# Designing a minibinder against a single-stranded DNA-binding protein

The target, a single-stranded DNA-binding protein from a viral metagenome (possibly one domain of it): MDKRHPIPANFTPRSHVRLSGIVKARGNAEFAPLTRQKVCRVELEVGDLDVNVMACGDLADNLACLLSGSLVRITGPLNILRWETGDGTIHERVGISVEELHVEQQT

The starting binder, 86 residues long: MNKNIQIIAWINFLISQIVDEADGDVSIEEKEKKDYYQVTISFDKDVASDYEGLVKMFKAGDEDVDADAEVEGNIVTITIKIKKQQ

Here is the predicted structure of the unmutated complex.
């Protein structure tokens, strides 16, 4: 929250998180045609927040196997998308690229 | 293992979120080049009026990612290049 450290022009900041959440809806593992890798996106319910989680390759298959209501723990870099539409509306999306996936409870 | 593939998947997701909220057309072109993957999106600036912030956000994800925006009239074009591994 505190932005008192200016970021040098060539610096790429990374946030790495570990969190647990409940799978909202089962995802699908699909091939990305540009890279020919499987990808899967699901939303996790983390408290009052919805967090997007994406995985590639074998992790995408593992993520896509999780049923709605499953409790999972993930780790990986945090990404924040923020943009403003012409009417002044601010849109925000938060997502994590999966590096590790552990199923804690499956329904 | 292939972190650039994860970066591309994340970029495609981010673009899809913008498209889902758009009232106008978003043009998307994807190309594989020899040393990098290229994603180009074009849209009326009403889709994302703070497009320079999007460029910085795409670049902040990884040092292997470059992005630049060009504006012609009301049309913004962002070109994103993702360096290939090896």
């Amino acid at each position: 929250m505190d932005k008192r450290h200016p970021i040098p022009a060539n610096f790429t900041p990374r946030s790495h998180v570990r969190l647990s959440g409940i799978v909202k809806a089962r995802g699908n593992a699909e091939f990305a045609p540009l890279t020919r890798q499987k990808v899967c996106r699901v939303e996790l319910e983390v408290g009052d927040l919805d967090v997007n989680v994406m995985a590639c390759g074998d992790l995408a298959d593992n993520l896509a196997c999780l049923l709605s209501g499953s409790l999972v723990r993930i780790t990986g870099p945090l990404n924040i998308l923020r943009w403003e539409t012409g009417d002044g509306t601010i849109h925000e999306r938060v997502g994590i690229s999966v590096e590790e996936l552990h199923v804690e409870q499956q329904t | 293992m292939n972190k650039n593939i994860q970066i591309i998947a994340w970029i495609n997701f981010l673009i899809s979120q913008i498209v889902d909220e758009a009232d106008g057309d978003v043009s998307i072109e994807e190309k594989e080049k020899k040393d990098y993957y290229q994603v180009t999106i074009s849209f009326d600036k009403d889709v994302a009026s703070d497009y320079e912030g999007l460029v910085k956000m795409f670049k902040a994800g990884d040092e292997d990612v470059d992005a630049d925006a060009e504006v012609e009239g009301n049309i913004v074009t962002i070109t994103i290049k993702i360096k290939k591994q090896q």

The site lay mostly on the target's strands. The binder's first helix ran from target Leu34 and Thr35, across Met54 and Asn79, toward Trp83 and Arg93, while a binder loop followed target residues 84 to 86. However plausible, the structures and binding effects described here were computed, not measured. Each step made replacements in the template, meaning the best design so far, and was judged against it.

## The first helix and its neighbors

Step 1 made Ile5Leu/Asp46Ser/Asp50Glu. Ile5 had packed on target Thr35, Gln37 and Cys56, Asp46 had paired backbones with target Gly86, and Asp50 had lain against target Trp83 and Glu84. Where these replacements were made, predicted affinity dropped sharply. The variant could not be placed reliably, and this step alone could not apportion the blame.

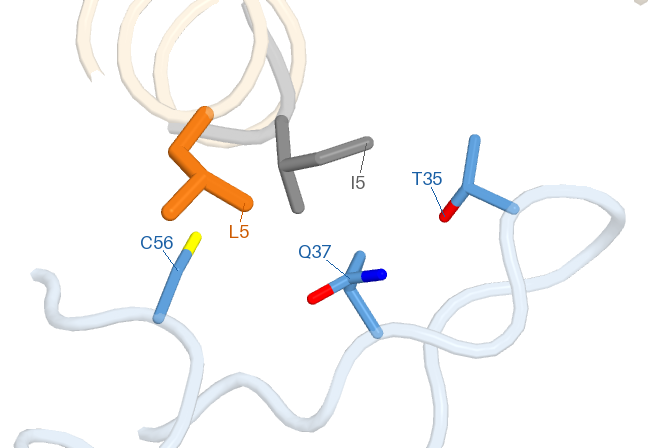
Ile5Leu beside target Thr35, Gln37 and Cys56, with the old side chain gray, the new one orange and target residues blue. Only one of the repeated predictions is pictured each time, with dashes for its possible hydrogen bonds; the description keeps to bonds found in a majority of the models.

Step 2 made Ile8Tyr/Leu54Gln/Met57Tyr, at residues that had touched target Thr35, Trp83 and Leu81, respectively. The combination greatly weakened predicted binding, and no trustworthy pose emerged. Added bulk or polarity at these hydrophobic positions may have been responsible.

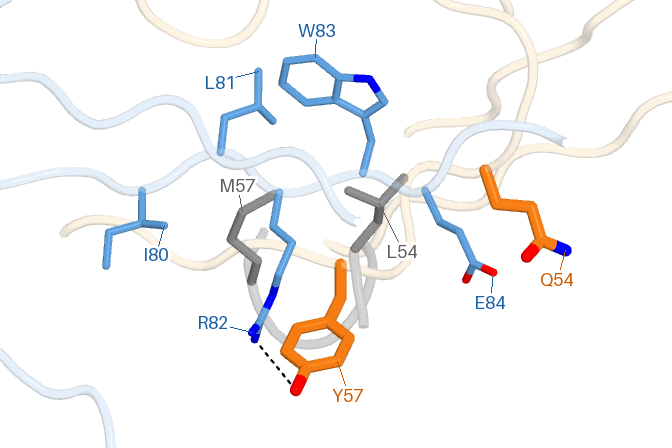
Met57Tyr and Leu54Gln near target Leu81, Arg82 and Trp83.

Step 3 made Leu14Pro, where the leucine had rested on target Leu81. The modelled interaction suffered, and the binder's position became uncertain. Proline lacks the amide hydrogen needed for helical hydrogen bonding, so it probably distorted the first helix.

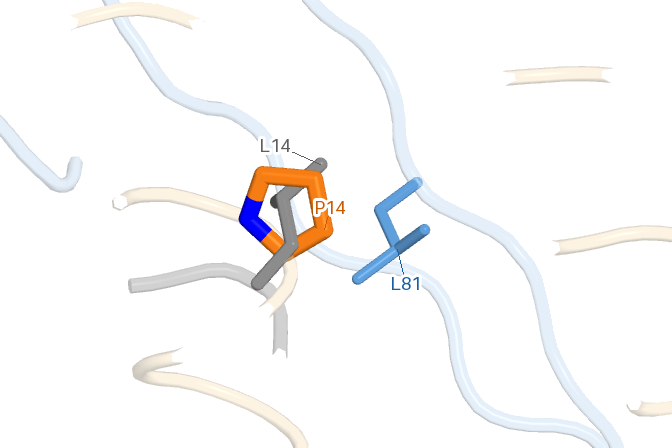
Leu14Pro beside target Leu81.

Step 4 made Ile8Trp, at the contact with target Thr35. The model suggested that this left affinity far lower than before, and it offered no dependable complex. An indole ring may simply have been too large for the space.

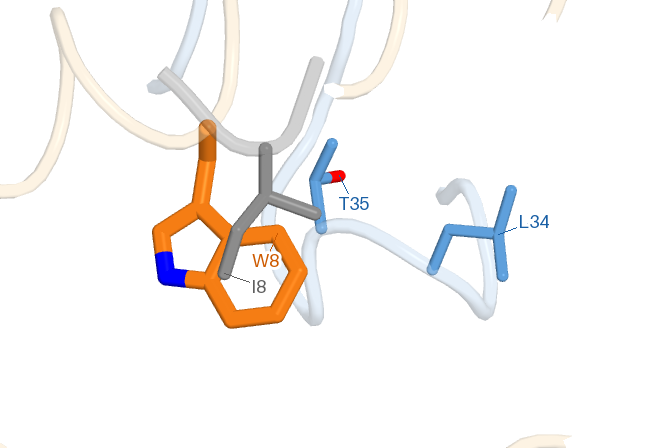
Ile8Trp near target Leu34 and Thr35.

## Along the target's strands

Step 5 made Asp50Glu alone. The aspartate had packed on target Trp83 and Glu84 and hydrogen-bonded to the backbone of Glu84, despite their like charges. Incorporating glutamate was predicted to reduce affinity severely, leaving the pose unresolved. Since charge was conserved, the extra methylene probably put the carboxylate out of register. This replacement could by itself have accounted for step 1.

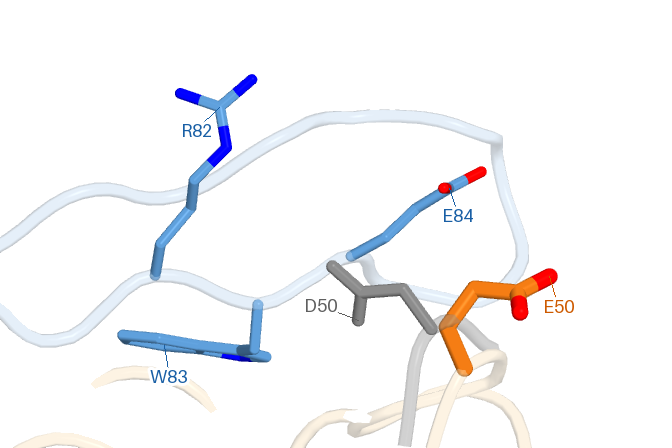
Asp50Glu beside target Arg82, Trp83 and Glu84.

Step 6 modified the binder through Trp10Gln, at a residue that had lain on target Met54, Asn79 and Gly95. Predicted affinity rose greatly, and the variant became the template. Gln10 hydrogen-bonded to target Asn79 and Ser97. Binder Ile8 also reached target Leu34, and Phe13 reached Val53 and Gly95, although Ile5 and Gln6 lost contact with target Cys56 and Gln6 gave up a hydrogen bond. A slimmer, polar side chain apparently suited this partly polar patch and let the helix settle differently.

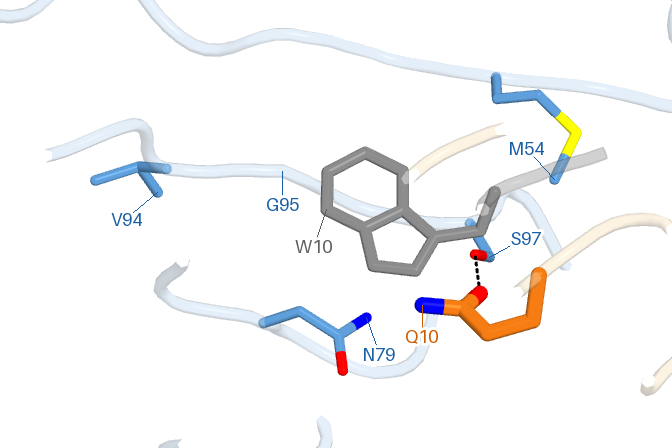
Trp10Gln among target Met54, Asn79, Gly95 and Ser97.

Step 7 made Met1Arg/Ile8Val/Glu21Thr. In the new template, Met1 touched target Gln37 and Cys56, Ile8 touched Leu34 and Thr35, and Glu21 packed on Trp83 and formed a salt bridge with Arg93. With these replacements, computed affinity fell steeply. Arg1 found no stable partner, Val8 kept only Thr35, and Thr21 offered Arg93 a neutral hydrogen bond in place of the ion pair. Any of these losses could have mattered.

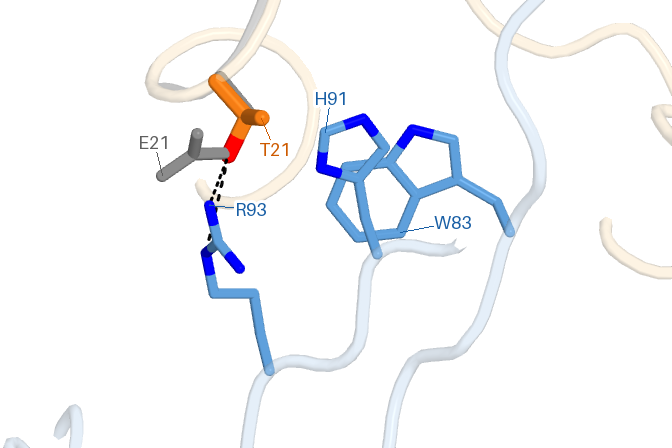
Glu21Thr near target Trp83, His91 and Arg93.

Step 8 made Ala48Leu, at a loop residue that had only grazed target Trp83 and Glu84. The replacement strongly weakened predicted binding, and no reliable arrangement was found. Sparse contact did not necessarily mean spare room: leucine may have crowded the loop away from the target strand.

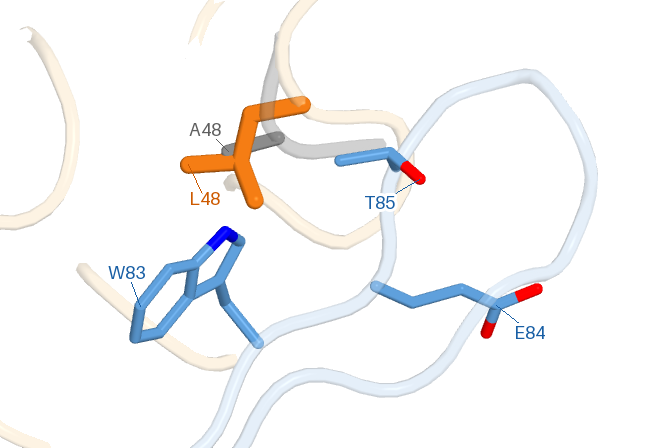
Ala48Leu beside target Trp83, Glu84 and Thr85.

Step 9 made Ile8Val alone, where isoleucine had spanned target Leu34 and Thr35. The predicted interaction suffered badly. Valine again missed Leu34, and binder Gln10 lost its bond to target Asn79. With tryptophan apparently too large and valine too short, position 8 seemed to demand a close fit.

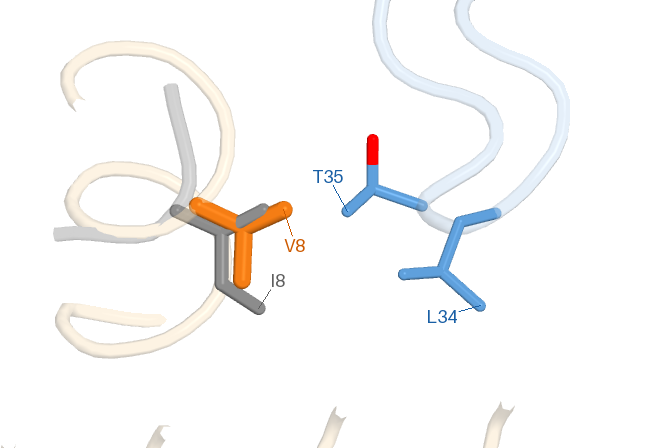
Ile8Val beside target Leu34 and Thr35.

Step 10 made Ser16Ala/Glu21Pro/Val47Ile. Ser16 had hydrogen-bonded to target Arg41, Glu21 had paired with Arg93, and Val47 had brushed Trp83, Glu84 and Thr85. The model put affinity much lower than before. Ala16 still touched Arg41 but had no hydroxyl to offer, and Pro21 made no lasting contact. These polar losses, perhaps with helix distortion, plausibly outweighed a new backbone hydrogen bond from Ile47 to target Trp83.

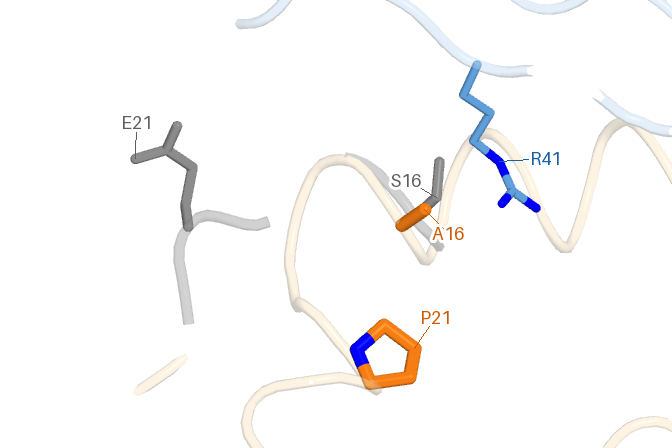
Glu21Pro and Ser16Ala with target Arg41, the old binder laid onto the new pose.

Step 11 made Met57Phe in the second helix, where methionine had touched target Asn10 and Leu81. Incorporating phenylalanine was not expected to alter affinity appreciably, and the template kept Met57. The ring retained Leu81 and exchanged target Asn10 for Phe11, apparently an even trade.

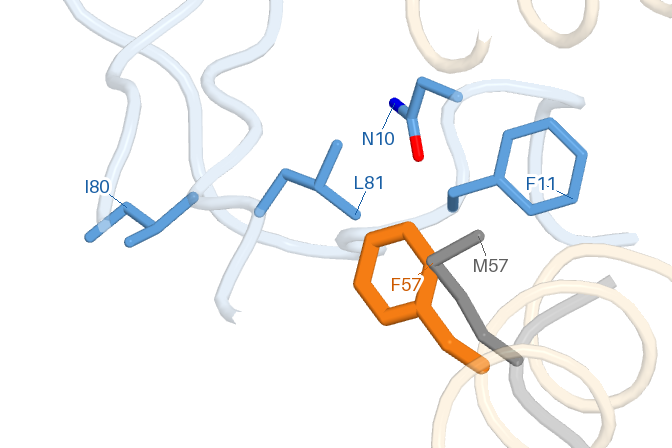
Met57Phe near target Asn10, Phe11 and Leu81.

Step 12 modified the binder through Phe13Arg/Val47Leu/Ser49His. Phe13 had packed on target Arg41, Asn52, Val53, Met54 and Gly95, Val47 had sat lightly by Trp83, and Ser49 had hydrogen-bonded to the backbone of Glu84 and Thr85. Predicted affinity fell heavily, with no credible pose. A positive charge beside target Arg41 was one likely problem and the lost serine hydroxyl another, but neither was isolated.

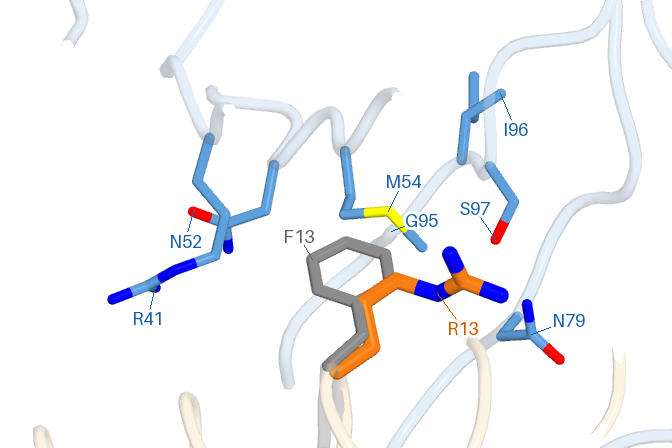
Phe13Arg near target Arg41, Asn52, Met54 and Gly95, the variant laid onto the template's pose.

Step 13 made Ile18Val/Ala48Val/Asp50Tyr. Ile18 had packed on target Leu81 and Trp83, Ala48 had skimmed Trp83 and Glu84, and Asp50 had hydrogen-bonded to target Asn10 and the Glu84 backbone. Where these were combined, modelled affinity dropped far below the template's, and the docking was uncertain. Enlarging positions 48 and 50 had each been costly before, so crowding of the loop was a reasonable suspect.

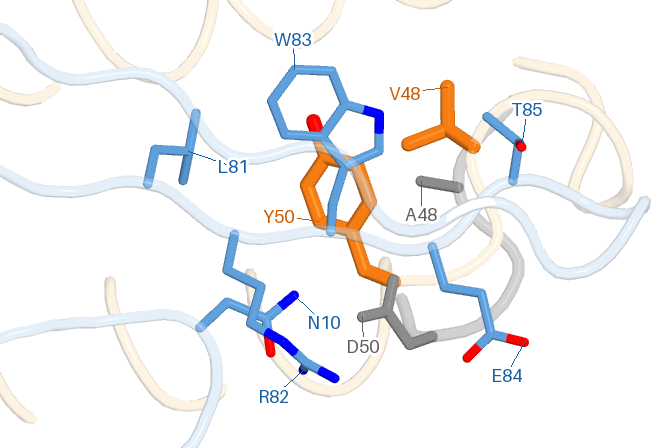
Asp50Tyr and Ala48Val near target Trp83, Glu84 and Thr85, the variant laid onto the template's pose.

## The face of the first helix

Step 14 made Ala9Leu/Lys31Glu/Lys45Glu. Ala9 had only just reached target Met54 and Cys56, Lys31 had grazed Leu34, and Lys45 had no regular partner. Together the replacements strengthened predicted binding, and all three entered the template. Leu9 packed on target Thr35, Gln37 and Cys56, while neither glutamate gained a contact. Binder Phe13 added target Ile96, and the Val47 backbone bonded to Trp83. Leucine may have filled a gap, though the charge reversals could also have helped. Gln10 lost its bond to target Asn79 here too, suggesting that this bond was dispensable.

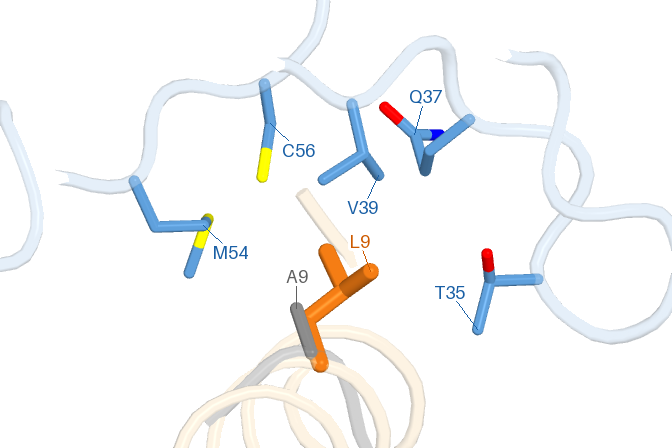
Ala9Leu among target Thr35, Gln37, Val39, Met54 and Cys56.

Step 15 made Leu14Asn, at the contact with target Leu81. The computed interaction was essentially unaffected, and Leu14 stayed. Asparagine still touched Leu81 and added a hydrogen bond to target Asn79, perhaps offsetting its weaker hydrophobic character. This supported the idea that proline's trouble here had been its backbone.

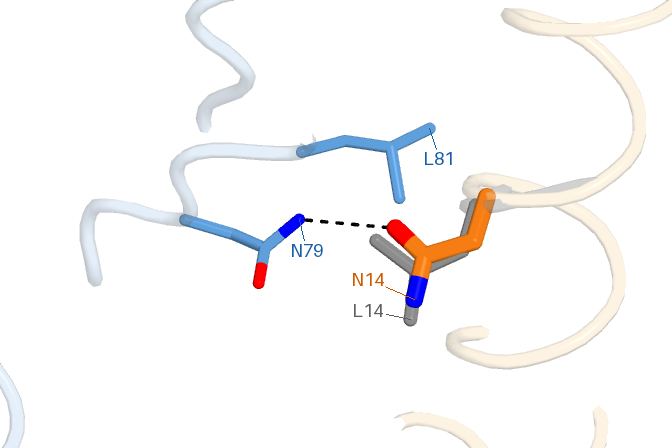
Leu14Asn beside target Asn79 and Leu81.

## The loop beside target Glu84

Step 16 made Asp46Gly/Ala48Ser/Ala60Arg. Asp46 had paired backbones with target Gly86, Ala48 had lain loosely by Trp83 and Glu84, and Ala60 had no consistent contact. The model suggested that affinity ended up far lower than before. Ser48 bonded to the Glu84 backbone and Arg60 found no partner, while the backbone bonds from positions 46 and 47 disappeared. Glycine's flexibility may have loosened the loop, although it was not tested alone.

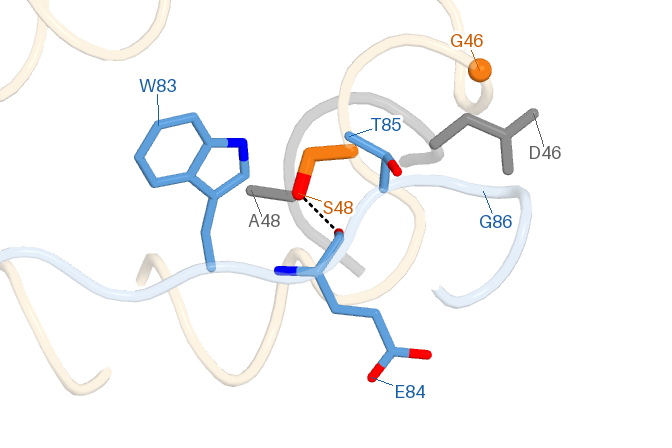
Asp46Gly and Ala48Ser along target Trp83, Glu84, Thr85 and Gly86.

Step 17 made Asp50Arg, where aspartate still packed on target Trp83 and Glu84 and bonded to the latter's backbone. Incorporating arginine was predicted to reduce affinity drastically, and no convincing complex formed. A charge complementary to Glu84 thus fared poorly, as glutamate had. Aspartate's short reach and ability to accept a hydrogen bond probably mattered more than charge matching.

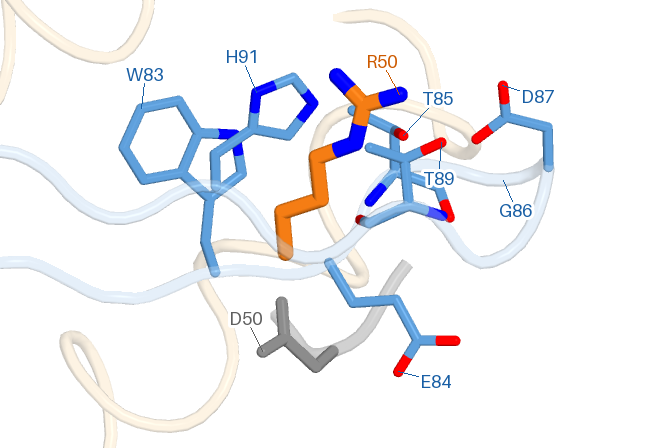
Asp50Arg near target Trp83, Glu84 and Thr85, the variant laid onto the template's pose.

## What the target wants from a binder

The best design came from step 14 and carried Ala9Leu/Trp10Gln/Lys31Glu/Lys45Glu. It had a confidently modelled interface and was predicted to bind far better than the starting binder.

Its sequence: MNKNIQIILQINFLISQIVDEADGDVSIEEEEKKDYYQVTISFDEDVASDYEGLVKMFKAGDEDVDADAEVEGNIVTITIKIKKQQ

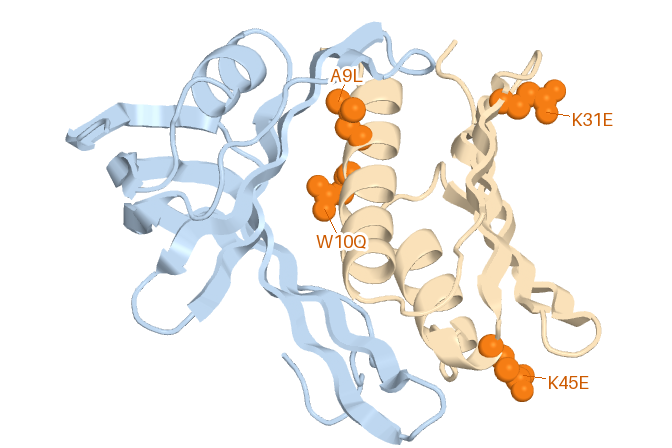
The final complex, with the target pale blue, the binder pale orange and side chains that differ from the start as orange spheres.

Along the first helix, the predictions favored isoleucine at position 8 against target Leu34 and Thr35, and glutamine rather than tryptophan at 10, facing target Ser97. Leucine at 9 and a broadly packed phenylalanine at 13 also carried the interface, though these positions were varied only in combinations. Binder Ser16, Asp20 and Glu21 supplied polar or acidic partners for target Arg41 and Arg93, while Ile18 covered target Leu81 and Trp83. Positions 14 and 57 had some latitude, accepting asparagine and phenylalanine, respectively.

In the loop, the predictions favored backbone pairing with target residues 83 to 86, keeping Asp46, Ser49 and especially Ala48 and Asp50. They argued against longer side chains at 48 or 50, valine or tryptophan at 8, and proline within the first helix.